Target, a ParD family antitoxin of a type II toxin-antitoxin system from Nitrosomonas: MTKQSVNFTPPNDDWLNAKVASKEYPNKTDIINDLIRREREREEKFKILKAAIEKGLASDITDDNVLDIMQRVEKRMIENGTLPDTSRG

Starting binder, a 63-residue miniprotein: MPIPSPFEQAVEAFYTYLKENPAEVSEETMKLFEKLLKKALKKGIMTEKEVKKAKKKILKYIQ

A model of the two together, with the target as the first chain:
């Protein structure tokens, strides 16, 4: 655990104070750590995505057009409940 | 269950990212997907019309 003094701009501090006052978080430290954790997770997931895209780009092997691949992936994810069916209104 | 090609794995990774981060799809995210479409276009696997359709399909998903 590392202690640091930080200053917040008024709009950021107002937002933090409202979160504590509403009891959503017990203090500003928990809010800041949660925000940082969420951003670290997003960055890691984006790195995974970028690596997958780059691997696909480096591949010399595909007979399928991307639109056909998209349709197959969408069907699997819709059937698994991980993606809403947006193909027909 | 067959193992997806690297291209299919890339498309699946893209949809997984969209599902987990629905409010945060950025231009840098779309640029990565556009690179896949451009490669397919260069290889003659897709037409310009199909590339345009694929982009519209993704944009409809993310609003």

The site comprised two helical stretches of the target and the loop between them. The first stretch presented Phe46, Leu49, Ile53 and Leu57, the loop included Ser59 and Asn65, and the second stretch presented Val66, Leu67, Ile69, Met70 and Val73. Helices 1 and 2 of the binder touched both stretches, while helix 3 lay against the second.

All structures and binding effects described here were computed, not measured. Each mutant was made from, and compared with, the best design so far, called the reference.

## Mutant 1: Leu36Ile

Binder Leu36, in helix 2, packed against target Ile53 and Leu57. Given Leu36Ile, the binder was predicted to bind about as well as before. Isoleucine kept target Ile53 but lost Leu57, while binder Tyr61 gained a hydrogen bond to target Glu74. The isomer apparently preserved enough hydrophobic packing. The starting design remained the reference.

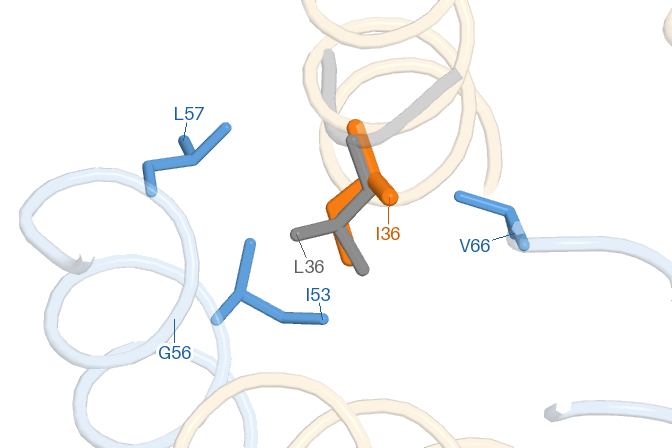
Leu36Ile beside target Ile53 and Leu57, with the old side chain gray, the new one orange and target residues blue. Here and below, any dashes link polar atoms that lie close in one sampled model; the discussion ignores those that don't recur across predictions.

## Mutant 2: Pro6Ser

Binder Pro6, early in helix 1, rested on target Lys55 and Ser59. Carrying Pro6Ser, the binder was expected to bind much as before. Serine touched only target Lys55, suggesting that the Ser59 contact contributed little. The replacement was not kept.

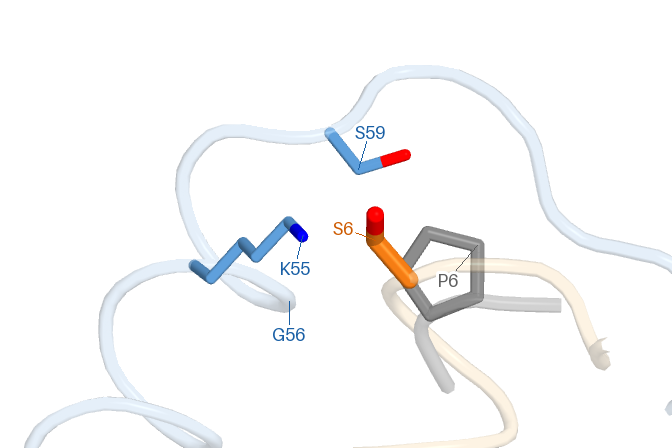
Pro6Ser beside target Lys55, Gly56 and Ser59.

## Mutant 3: Met46Glu

Binder Met46, in the loop before helix 3, lay against target Asn65 and Val66. Against the reference, Met46Glu roughly tied on predicted affinity. Glutamate retained both contacts and added a hydrogen bond to the backbone of target Val66. The cost of stripping water from a carboxylate may have cancelled that gain. Methionine stayed.

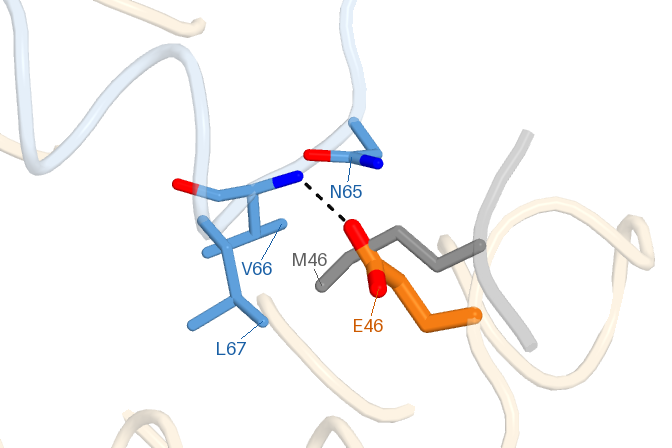
Met46Glu beside target Asn65, Val66 and Leu67.

## Mutant 4: Lys39Ile

Binder Lys39, in helix 2, touched target Leu57 and hydrogen-bonded to the backbone of target Leu57 and Ser59. The Lys39Ile mutant was predicted to lose affinity and was set aside. Isoleucine still touched target Leu57, but its hydrocarbon side chain could form neither bond. Their loss probably outweighed the new packing that appeared along binder helix 1.

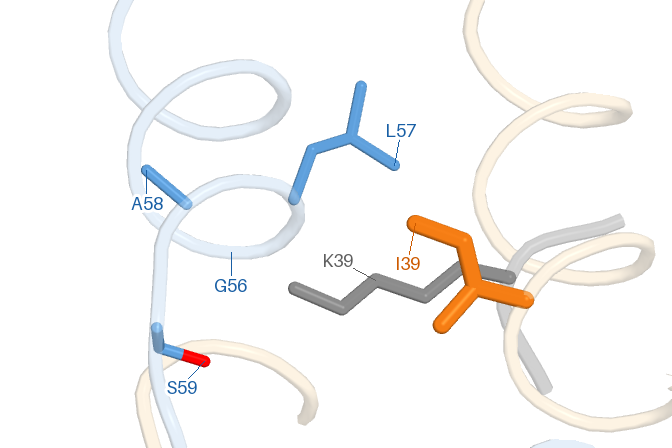
Lys39Ile beside target Leu57, Ala58 and Ser59.

## Mutant 5: Phe14Arg + Lys39His

Binder Phe14, in helix 1, contacted target Leu49, while binder Lys39 held the target backbone at Leu57 and Ser59. The predicted effect of Phe14Arg + Lys39His on affinity was severely detrimental, and the pair was dropped. The binder could not be placed reliably, so its new contacts were unknown. A charge on a hydrophobic patch and a side chain too short to reach the backbone were both plausible causes, but their shares could not be separated.

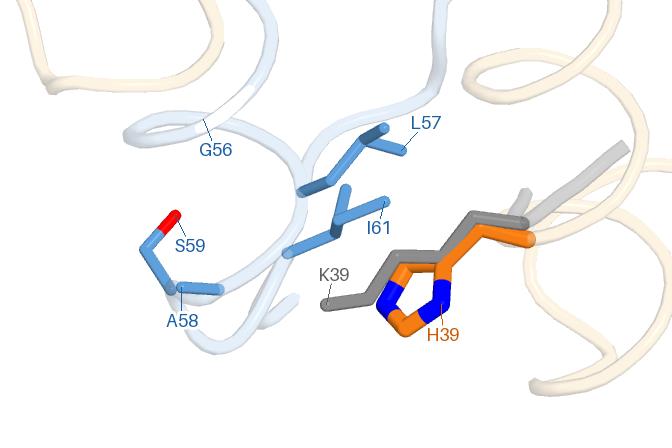
Lys39His beside target Leu57, Ser59 and Ile61.

## Mutant 6: Lys19Ile

Binder Lys19, late in helix 1, leaned on target Thr82. With Lys19Ile, the binder was expected to bind better. Isoleucine packed instead against target Met77 and Leu83, a nonpolar surface that probably suited it better than a charged residue. Elsewhere, binder Phe14 shifted from target Leu49 to Ile53, binder Glu28 gained a salt bridge to target Lys50, and binder Glu12 lost one to target Arg76. This mutant became the reference.

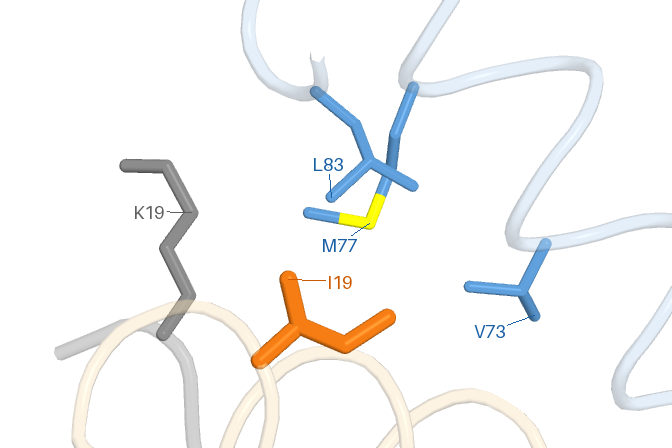
Lys19Ile beside target Val73, Met77 and Leu83, with the old binder laid onto the new pose.

## Mutant 7: Thr29Ala

Binder Thr29, in helix 2, only grazed target Phe46 and Leu49. Bearing Thr29Ala, the binder was predicted to engage the target about as readily as before. Alanine remained in faint contact with target Phe46, so there was probably little to lose at this position. Threonine was retained.

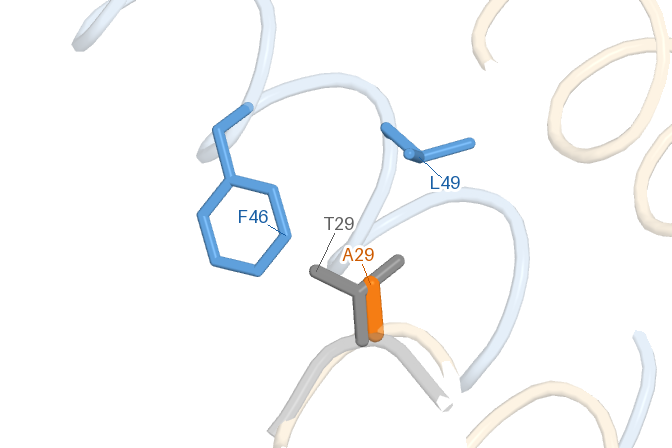
Thr29Ala beside target Phe46 and Leu49.

## Mutant 8: Val11Trp

In the reference, binder Val11 of helix 1 sat against target Val66 and Ile69. Compared with that design, Val11Trp lost on computed affinity. Tryptophan kept both partners and reached target Met70, but binder Phe33, Ile45 and Ala54 lost their respective packing against target Val66, Asn65 and Leu67. The bulky indole seemed to wedge neighboring surfaces apart. Valine stayed.

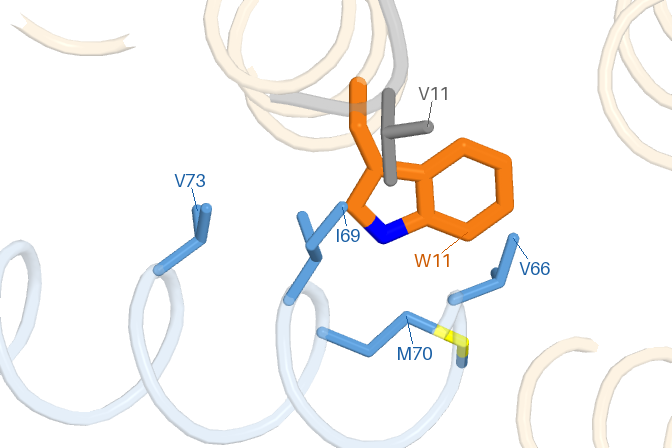
Val11Trp beside target Val66, Ile69 and Met70.

## Mutant 9: Ala10Gly + Phe33Leu

Binder Ala10, in helix 1, touched target Ile53, and binder Phe33, in helix 2, touched target Val66. The double mutant was expected to lose affinity and was not kept. Glycine merely brushed target Ala52 and Ile53, and leucine made no lasting contact with the target. Both replacements removed nonpolar bulk, and glycine also tends to destabilize helices, so either or both could have been responsible.

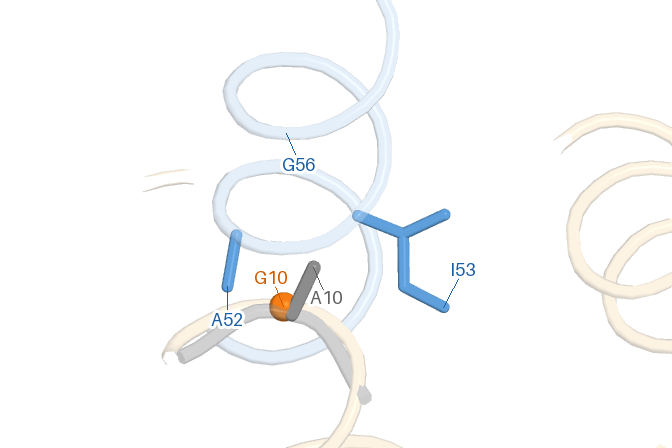
Ala10Gly beside target Ala52, Ile53 and Gly56.

## Mutant 10: Ile58Val

Binder Ile58, in helix 3, packed against target Met70. The computed effect of Ile58Val on affinity was beneficial. Valine scarcely reached that methionine, but binder Asn21 gained a hydrogen bond to target Lys45, and the backbone of binder Ile45 gained one to target Asn65. Binder Ile45 also lost contact with target Ile61. The smaller side chain may have let the binder settle differently, since the local contact did not explain the gain. The new reference carried Lys19Ile + Ile58Val.

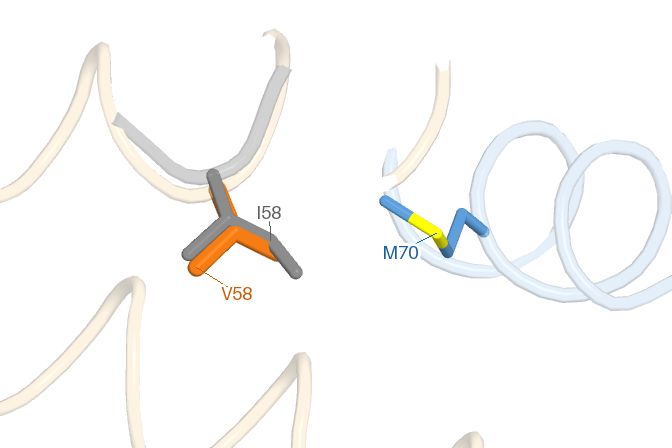
Ile58Val beside target Met70.

## Mutant 11: Ala13Lys

Binder Ala13, in helix 1, lay just within reach of target Leu49 and Ala52. Given Ala13Lys, the binder was predicted to bind about equally well. Lysine packed against target Ala52, a contact presumably too peripheral to matter. The reference was unchanged.

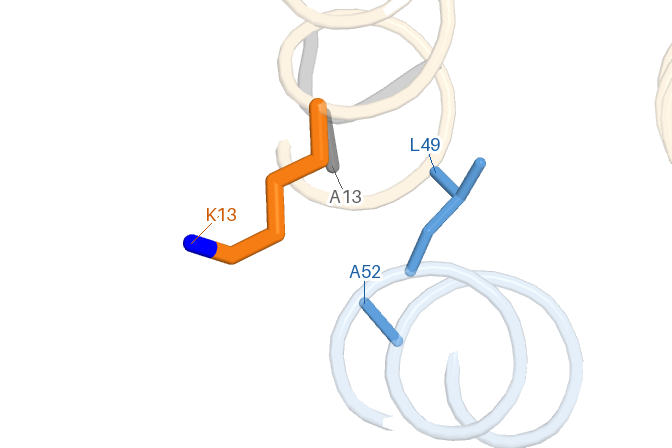
Ala13Lys beside target Leu49 and Ala52.

## Mutant 12: Glu28Ile

Binder Glu28, in helix 2, rested on target Phe46 and formed a salt bridge with target Lys50. With Glu28Ile in place, modelled binding stayed about the same. Isoleucine gave up the bridge and hardly met target Phe46. Salt bridges near solvent often yield little net energy, which could explain the tolerance. The replacement was not adopted.

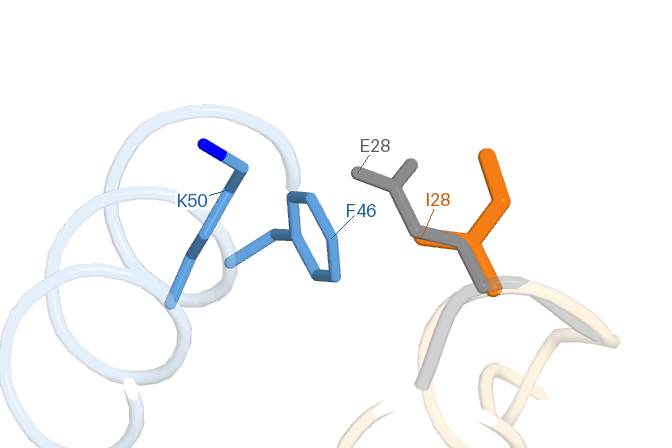
Glu28Ile beside target Phe46 and Lys50.

## Mutant 13: Glu28Gln

The same binder glutamate, with its contacts to target Phe46 and Lys50, was next replaced by its neutral amide. Against the reference, Glu28Gln came out about level on predicted affinity. Glutamine preserved the packing without the salt bridge, again suggesting that the charge was dispensable. Glutamate stayed.

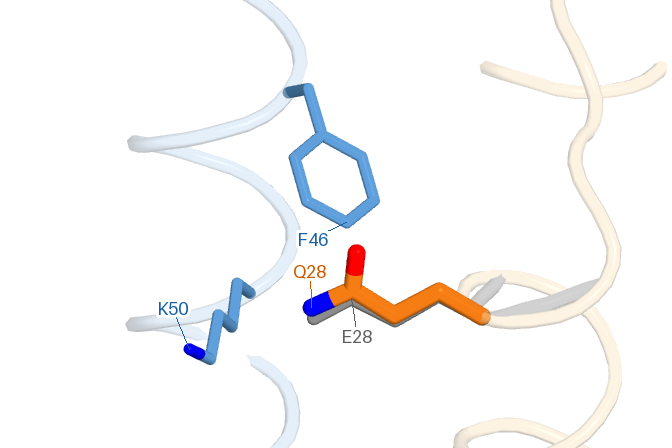
Glu28Gln beside target Phe46 and Lys50.

## Mutant 14: Lys53Gly

Binder Lys53, in helix 3, lay across target Leu67. The Lys53Gly mutant was expected to keep roughly the affinity of the reference. Glycine made only a glancing contact with that leucine, and the backbone of binder Ile45 lost its bond to target Asn65. Neither interaction appeared essential, and the reference stood.

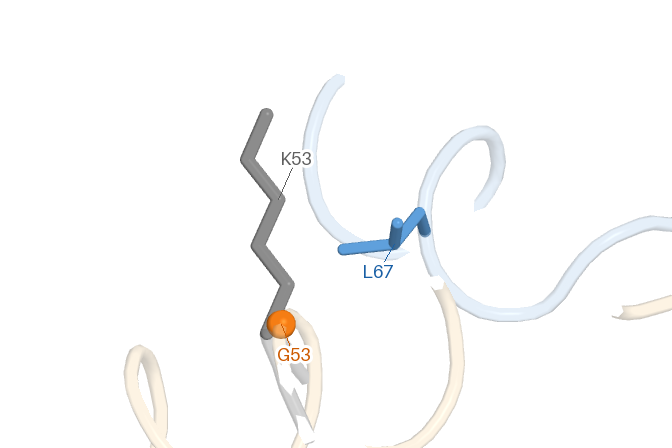
Lys53Gly beside target Leu67.

## Mutant 15: Met1Gly + Leu18Val

Neither binder Met1, at the amino terminus, nor binder Leu18, in helix 1, touched the target consistently. The predicted effect of Met1Gly + Leu18Val on affinity was favorable. The new residues made no persistent target contact either, so contacts did not explain the result, and neither replacement could be credited alone. Both joined Lys19Ile + Ile58Val in the reference.

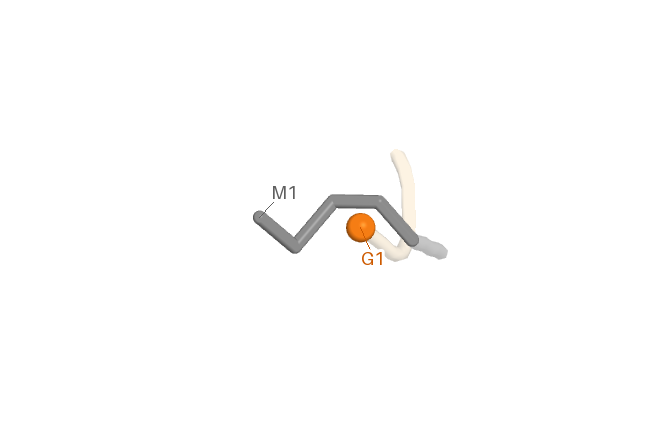
Met1Gly, with no target residue close enough to be drawn.

## Mutant 16: Pro6Lys + Val11Ala

Binder Pro6 contacted target Lys55 and Ser59, and binder Val11 contacted target Val66 and Ile69. Given both replacements, the binder was expected to bind much as before. Lysine kept only target Ser59 and alanine only target Ile69, while binder Ser5 gained a hydrogen bond to target Asp64. Position 11 seemed to tolerate shrinking better than enlargement, although the accompanying changes could have masked a cost. Neither replacement was kept.

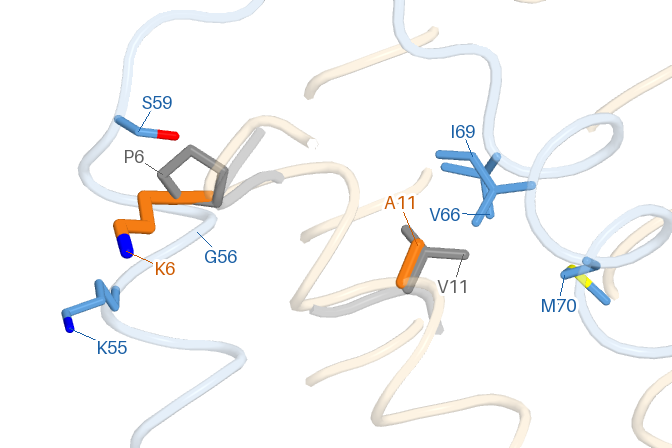
Pro6Lys + Val11Ala beside target Lys55, Ser59, Val66 and Ile69.

## Mutant 17: Met46Glu

Binder Met46 still lay against target Asn65 and Val66 in the updated reference. Carrying Met46Glu in this background, the binder was predicted to bind about as readily as before. Glutamate kept that packing and hydrogen-bonded to the backbone of target Val66 and Leu67, while binder Ile45 lost its backbone bond to target Asn65. Desolvation may again have offset the new bonds, and methionine remained.

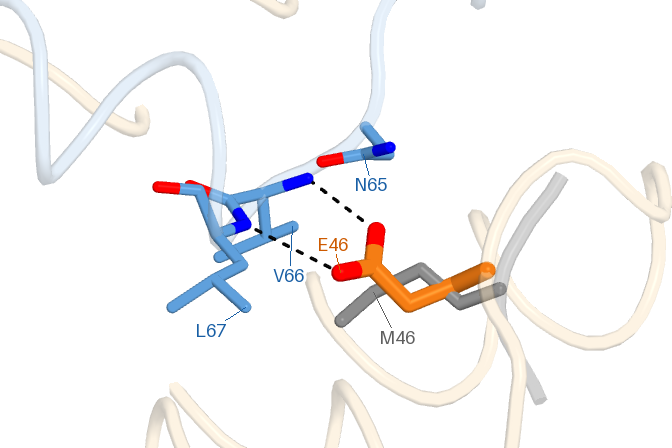
Met46Glu beside target Asn65, Val66 and Leu67.

## The resulting design

The best design carried Met1Gly + Leu18Val + Lys19Ile + Ile58Val. It was predicted to bind far better than the starting binder, and its interface was modelled with confidence.

Final binder: GPIPSPFEQAVEAFYTYVIENPAEVSEETMKLFEKLLKKALKKGIMTEKEVKKAKKKVLKYIQ

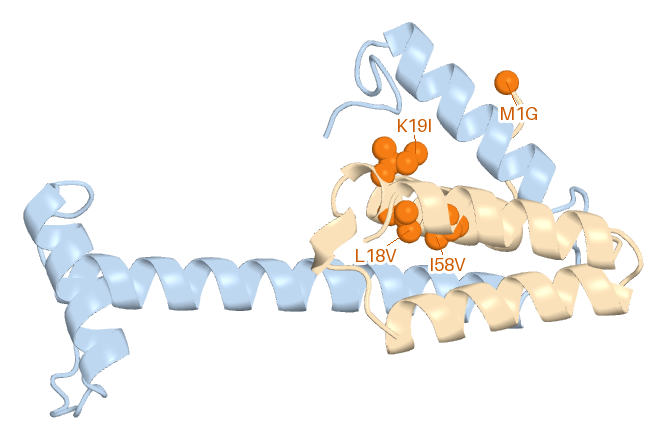
The final complex, with the target pale blue, the binder pale orange and side chains that differ from the start as orange spheres.

The predictions favored a broad, closely fitted hydrophobic face. Binder Ala10, Phe14, Tyr17, Leu32 and Leu36 covered the target stretch from Phe46 to Leu57, while binder Phe7, Val11, Tyr15, Phe33 and Leu37 covered the stretch from Val66 to Glu74, although several of these were never varied. On the binder, the favored choices were a nonpolar isoleucine at 19 against target Met77 and Leu83, a compact side chain at 11, valine over isoleucine at 58, and lysine at 39 to donate hydrogen bonds to the target backbone. Binder Gly1 and Val18 were favored as a pair, for no evident interface reason.

Binder positions 6, 13, 28, 29, 36, 46 and 53 accepted the replacements tried without predicted benefit, even where hydrogen bonds were added. The predictions argued against a bulky ring at binder position 11, against losing the backbone bonds of Lys39, against trimming Ala10 and Phe33 together, and most strongly against combining arginine at 14 with histidine at 39.